Side-chain swaps in a minibinder against thiamine-phosphate synthase

Target, thiamine-phosphate synthase from Bacillaceae: MNTVRDMLKLYFVMGSPNCTRNPRQVLKESIDGGVTLFQLREKGHGALQGEEKRQLAKELQAICKENNVPFIVNDDVDLAIELQADGVHIGQEDEPIDAVKTKIGSMLLGVSTHNIEEALLAIEKGADYIGVGPMYETKTKSDARDVMGPLMIKNMRSEGIEIPIVGIGGISLGKVRDVMNAGSDGVAVVSAISLANSAKDAAEELMNEIRSSD

Starting binder, 67 residues: SLERMRALFRQAVQLARAGEFDAARGYLRQLEAMPGEDPEERQQIRLHARYARRLIDRKEAEARRRQ

Backbone model:
Amino acid sequence: MNTVRDMLKLYFVMGSPNCTRNPRQVLKESIDGGVTLFQLREKGHGALQGEEKRQLAKELQAICKENNVPFIVNDDVDLAIELQADGVHIGQEDEPIDAVKTKIGSMLLGVSTHNIEEALLAIEKGADYIGVGPMYETKTKSDARDVMGPLMIKNMRSEGIEIPIVGIGGISLGKVRDVMNAGSDGVAVVSAISLANSAKDAAEELMNEIRSSD
Amino acid sequence: SLERMRALFRQAVQLARAGEFDAARGYLRQLEAMPGEDPEERQQIRLHARYARRLIDRKEAEARRRQ
Repeated sequence: MNTVRDMLKLYFVMGSPNCTRNPRQVLKESIDGGVTLFQLREKGHGALQGEEKRQLAKELQAICKENNVPFIVNDDVDLAIELQADGVHIGQEDEPIDAVKTKIGSMLLGVSTHNIEEALLAIEKGADYIGVGPMYETKTKSDARDVMGPLMIKNMRSEGIEIPIVGIGGISLGKVRDVMNAGSDGVAVVSAISLANSAKDAAEELMNEIRSSD
Repeated sequence: SLERMRALFRQAVQLARAGEFDAARGYLRQLEAMPGEDPEERQQIRLHARYARRLIDRKEAEARRRQ
């Protein structure tokens, strides 16, 4: 799926707890810097709930639509459907993949995976892309599994996994090339953009590393 | 064993990528015939075999369209 691979190049993941500035402004700046896909991940300490979450989601979606950047919702399948988001992203602890696929119809489905077995199940159940992580140590998202880093992507590709892959977890400037060289179609980042002094400049620098990768 | 499963899977996929579809299906049949020692291993064999079959079929269809 060449179009999905193009979307995955610079995948910005953010919710209000990831920002010290207005998330709307951070998103606008990051898109100006070259973000190709955005995921709303509104969870964790201080995350908005209910109508406040819905209002934030609508505003971020409008920014994405205005700039032709697809808008993905993390976990909250009902919200994604209500907003007519471009897709949903789920993890291993969420609703079963095939149940989600049934609900969302033709919307994009991304699934977080940590090994080849999870990848094969996600593919069988209809994922359009998978996230593979953690690439590096991070407090943004983690599980109890050992960190394999880019080697996990390389192993998946050598075993014949061809689905679009985005590397995620602890990725910052200077680490992108190794992730891309392992066979990733892009990188997903949170704090490397959301906490940068200039979200635009951070996105530009990350995209430059992506483009320079073979 | 899981090692043999992965080896058969890798061979089937590599041959399909090379356009050797009959040879790829030979390895797929061996993979499908693996007995599996417990339910988890049997499920892994099944997942690998279904993926390999879909990949071989897709690669062959793509090759025929280019003919």

The site is rich in acidic side chains. Target helices supply E117, E124 and E159, the hydrophobic I116, L120, L121 and I123, and also R157 and S158. A loop adds G160, I161 and E162. Throughout, residues numbered above 100 are the target's and the rest are the binder's.

In the starting binder's first helix, R6 forms a salt bridge with E117 and R10 with E159, while F9 rests against E159 and R17 against G160. In the third helix, Q44 meets E117, L47 lies against L121 and E124, and H48 touches L120. R50 pairs with E124, and R58 and K59 with E162. Y51 nestles among L120, I123, G160 and I161 and hydrogen-bonds to the loop backbone.

All structures and effects here come from computation, with no experimental measurement. Each mutant is made from and compared with the current lead, initially the starting binder.

Q: What does Q44→K, in the third helix, do?

A: The predicted effect is positive, and this mutant becomes the current lead. Lysine lies against E117 as glutamine did, while L47 trades its contact with E124 for L120. No salt bridge appears at position 44, but a positive charge plausibly suits the acidic surroundings.

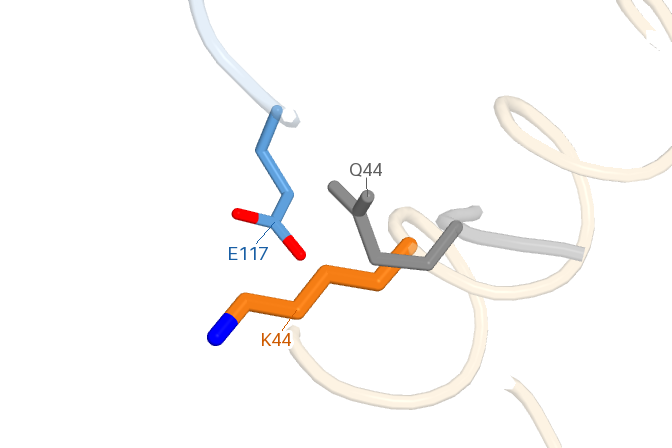
Q44→K beside target E117, with the old side chain gray, the new one orange and target residues blue. Dashes in these pictures mark polar contacts in a single prediction; a bond that most other predictions lack is treated as absent in the text.

Q: How does K59→H, near the end of the third helix, fare?

A: Predicted binding is essentially unchanged, so the lead keeps K59. The salt bridge to E162 becomes a hydrogen bond, and R17 gains a salt bridge to the same glutamate, which may compensate.

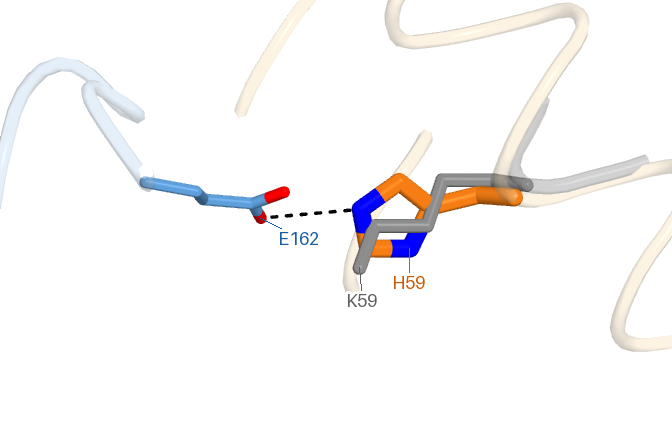
K59→H beside target E162.

Q: What follows from combining V13→K in the first helix with R54→N and K59→E in the third?

A: The combination is expected to reduce affinity sharply and is dropped. In the lead, V13 rests against E159, R54 grazes E124 and K59 pairs with E162. The mutant cannot be placed reliably on the target. Repulsion between E59 and E162 is a possible cause, but no swap can be singled out.

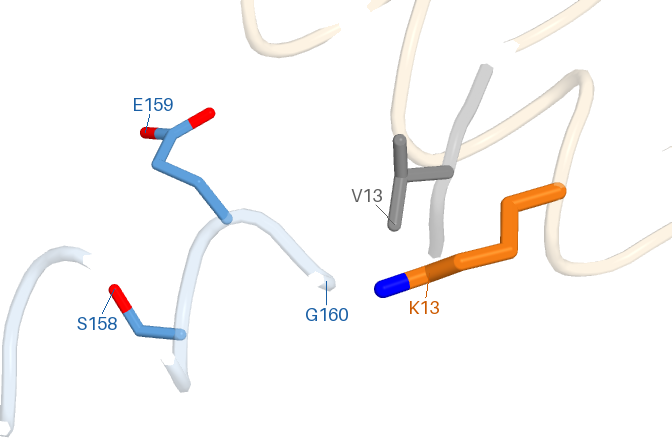
V13→K with target S158, E159 and G160.

Q: What happens with L47→Y, in the third helix?

A: By the model, this mutant is far less likely to bind, so L47 stays. Leucine fits against E117, L120 and L121, whereas tyrosine yields no dependable bound structure. Its larger ring and polar tip may not fit this largely hydrophobic spot.

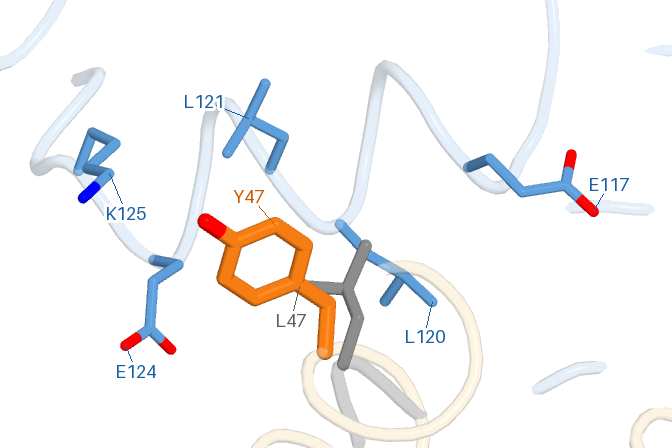
L47→Y among target E117, L120, L121, E124 and K125.

Q: How does R17→F, in the first helix, compare?

A: It is predicted to diminish binding greatly and is not kept. Arginine hydrogen-bonds to the backbone of R157, while phenylalanine leans against G160 and E162. The ring offers neither a hydrogen-bond donor nor a positive charge, which probably matters beside this acidic loop.

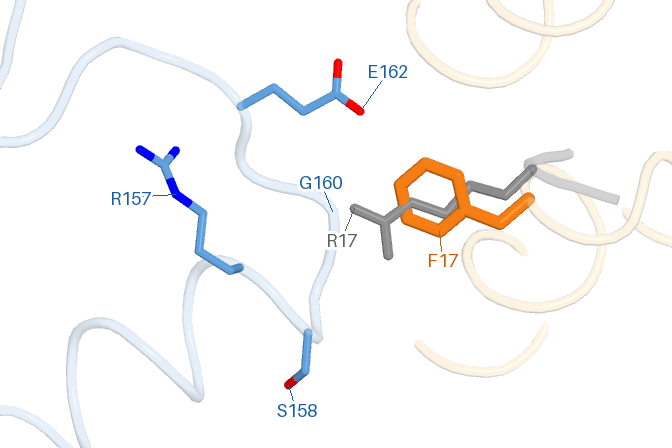
R17→F with target R157, S158, G160 and E162.

Q: What do R54→Y, K59→H and A61→E do together in the third helix?

A: Their predicted effect is strongly negative, and the lead stands. Beforehand, R54 only brushes E124, K59 pairs with E162, and A61 has no lasting contact. Afterward, the binder's placement is uncertain. Because K59→H alone is neutral, suspicion falls on the other swaps or on the combination.

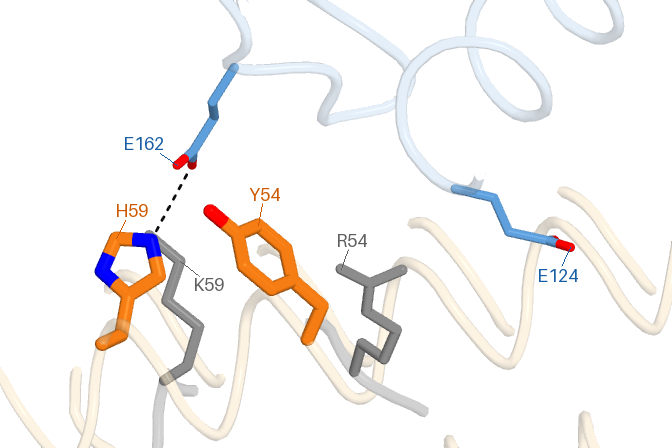
K59→H and R54→Y with target E124 and E162.

Q: What is the effect of H48→R, in the third helix?

A: This swap is expected to enhance affinity and joins the current lead. Histidine touches E117 and L120. Arginine keeps the L120 contact and forms salt bridges with E117 and E159, so its reach and charge likely explain the gain. Elsewhere, R17 leaves the R157 backbone and pairs with E162, R54 settles against E124, and Y51 loses packing with G160 and I161.

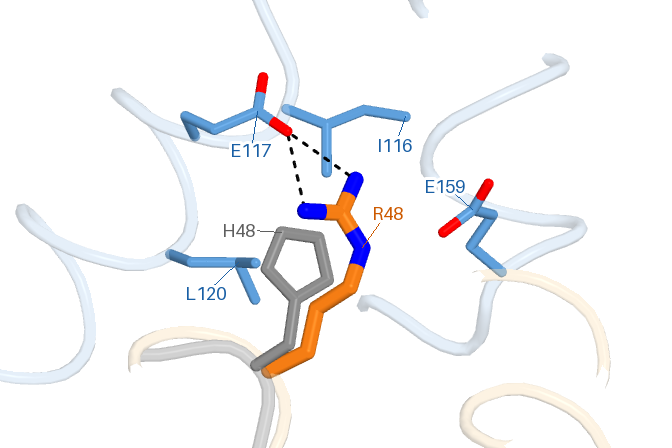
H48→R among target I116, E117, L120 and E159.

Q: What does R17→E do in the first helix?

A: The mutant is less likely to bind, by the model, and R17 is retained. Arginine now hydrogen-bonds to the G160 backbone and forms a salt bridge with E162. Glutamate instead puts a negative charge near E162, presumably turning attraction into repulsion.

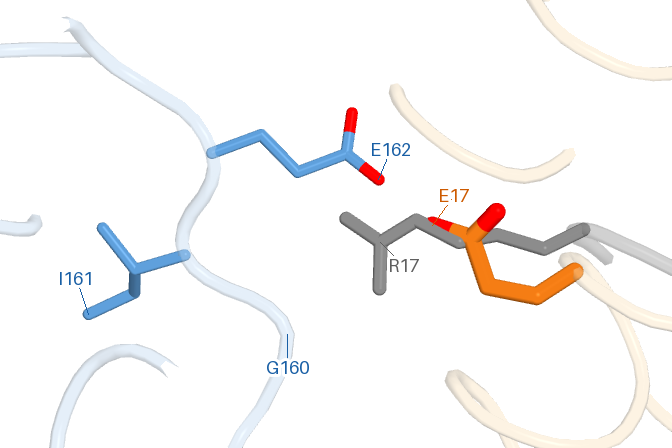
R17→E beside target G160, I161 and E162.

Q: How does E40→R, early in the third helix, fare?

A: The predicted effect is negative, so E40 remains. Neither side chain makes sustained contact with the target, and the contacts do not explain the loss.

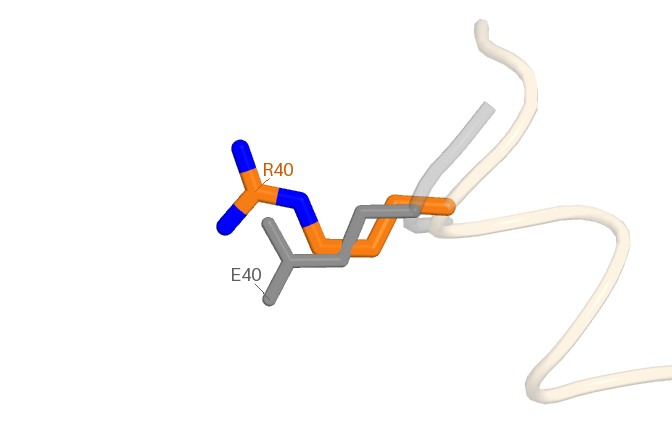
E40→R, with no target residue near enough to draw.

Q: What comes of K59→Y, in the third helix?

A: Expected affinity stays about level, and the swap is not adopted. In the current lead, K59 no longer holds the target steadily. Tyrosine lies against E162 and hydrogen-bonds to it, and Y51 regains G160, but R17 loses its packing with E162. These changes may offset one another.

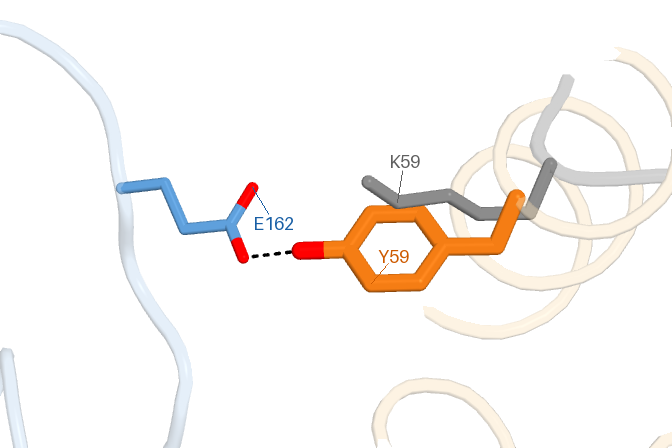
K59→Y beside target E162.

Q: What happens with R10→Y, in the first helix?

A: A large drop in affinity is expected, so R10 stays. Arginine makes only glancing contact with S158 and E159, yet the mutant has no trustworthy bound arrangement. Charge near E159 may matter, though such light contact hardly explains the size of the loss.

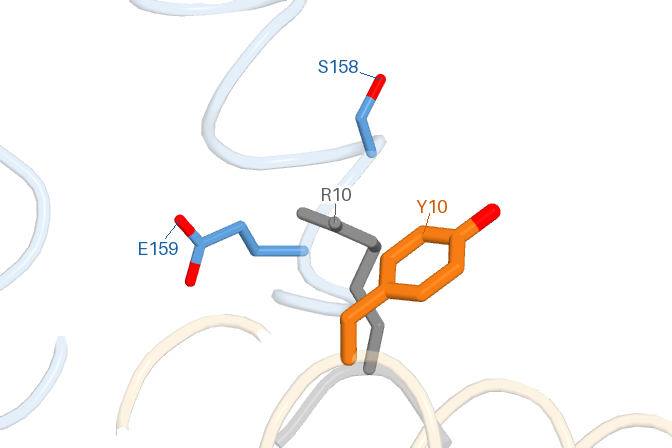
R10→Y near target S158 and E159.

Q: What results from F9→Y in the first helix, with R50→F and K59→Y in the third?

A: Together they are predicted to boost binding, and all three enter the current lead. Y9 keeps the ring contact with E159 and adds a hydrogen bond to its backbone. F50 gives up the salt bridge with E124 and lies across I123 and E124, while R46 takes over the pairing with E124. Y59 again touches and hydrogen-bonds to E162.

Meanwhile, R17 exchanges packing against G160 and E162 for a hydrogen bond to the R157 backbone, Y51 regains G160, and L47 loses E117. Since K59→Y alone is neutral, the gain probably involves the other swaps, but their shares cannot be separated.

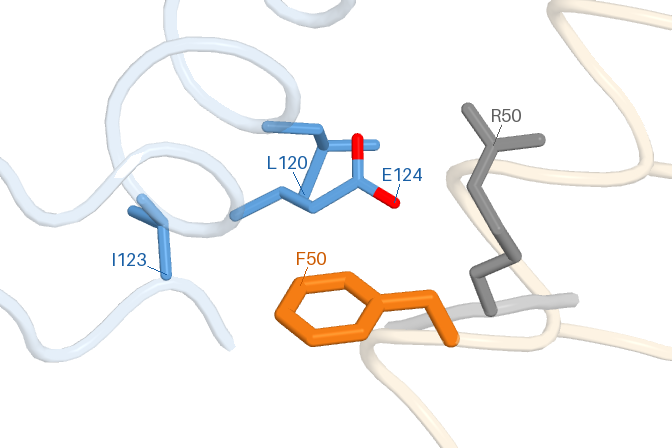
R50→F with target L120, I123 and E124.

Q: How does R48→Q, in the third helix, compare?

A: It is predicted to diminish binding severely, and R48 is kept. Arginine forms a salt bridge with E117, whereas the glutamine mutant cannot be positioned with confidence. Taken with the histidine comparison, this suggests that polarity alone cannot replace arginine's charge and reach.

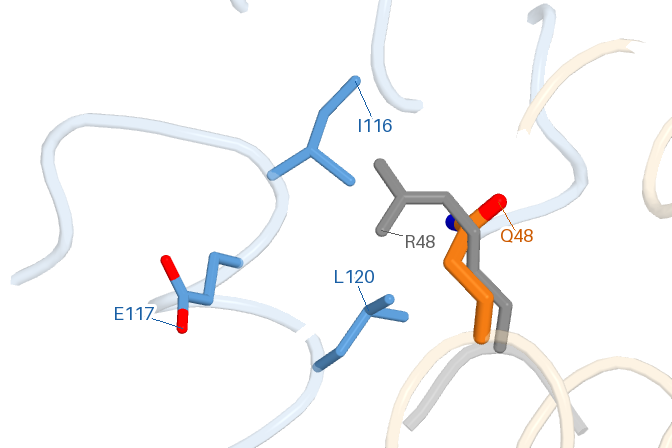
R48→Q with target I116, E117 and L120.

Q: What do R46→K, R48→L and R54→Q do together in the third helix?

A: The model makes this mutant much less likely to bind, and it is set aside. In the lead, R46 pairs with E124, R48 pairs with E117, and R54 skims I123. No reliable complex emerges after the swaps. Losing R48 could be enough, given the glutamine result, but the others may contribute.

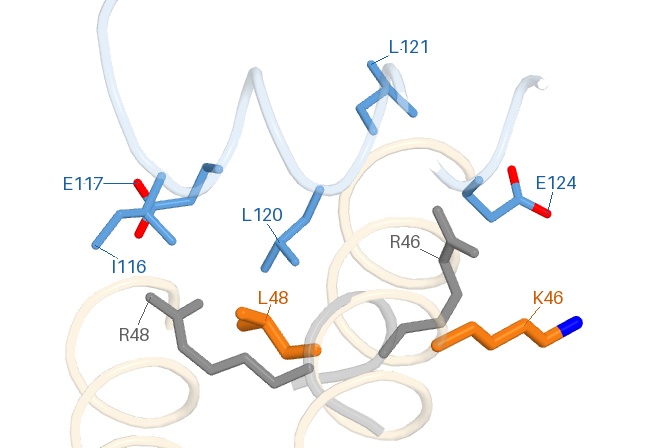
R48→L and R46→K with target I116, E117, L120, L121 and E124.

Q: What is the effect of Q43→E, in the third helix?

A: The predicted effect is positive, and the swap is kept. Glutamine just brushes L121, and glutamate has no persistent target contact, so the contacts leave this gain unexplained.

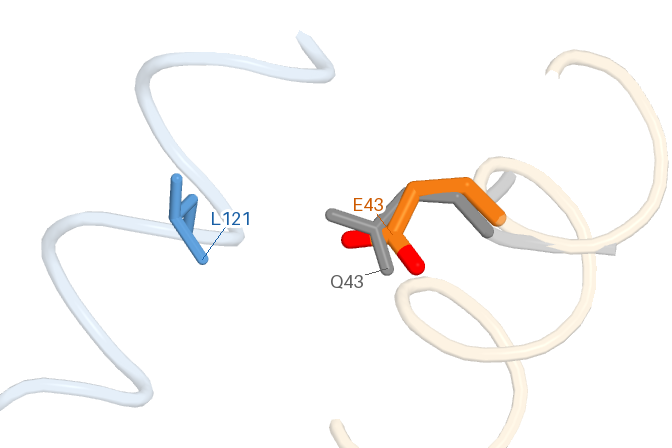
Q43→E near target L121.

The best design overall carries F9→Y, Q43→E, Q44→K, H48→R, R50→F and K59→Y. It has a confidently modelled interface and is predicted to bind far better than the start.

Final binder: SLERMRALYRQAVQLARAGEFDAARGYLRQLEAMPGEDPEEREKIRLRAFYARRLIDRYEAEARRRQ

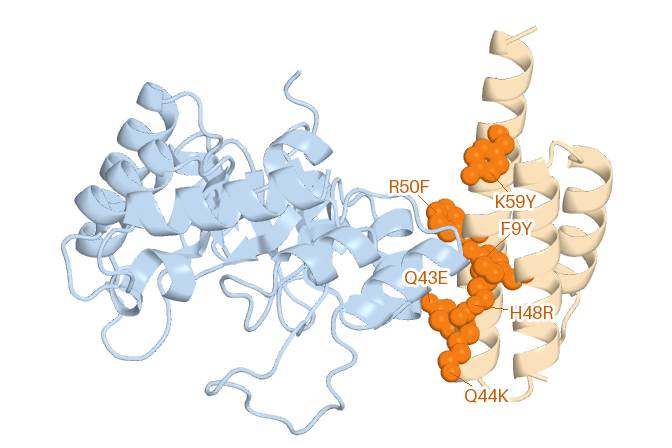
The whole final complex, with the target pale blue, the binder pale orange and side chains that differ from the start as orange spheres.

The predictions favor a hydrophobic center bordered by positive charge. L47, F50 and Y51 cover the target's L120, L121 and I123, and Y51 also hydrogen-bonds to the backbone of G160 and E162. Around them, R48 pairs with E117, R46 with E124, R10 with E159 and R58 with E162, while K44 lies against E117. Y9 and Y59 add hydrogen bonds to E159 and E162, although neither is shown to help alone. Arginine is also preferred at 17, and glutamate at 40 and 43, despite their lack of steady contacts in the final model.

The predictions argue against tyrosine at 10 or 47, phenylalanine or glutamate at 17, and giving up arginine at 48. Adding positive charge indiscriminately is also disfavored, as position 40 shows: it appears to help where it can reach the target's glutamates.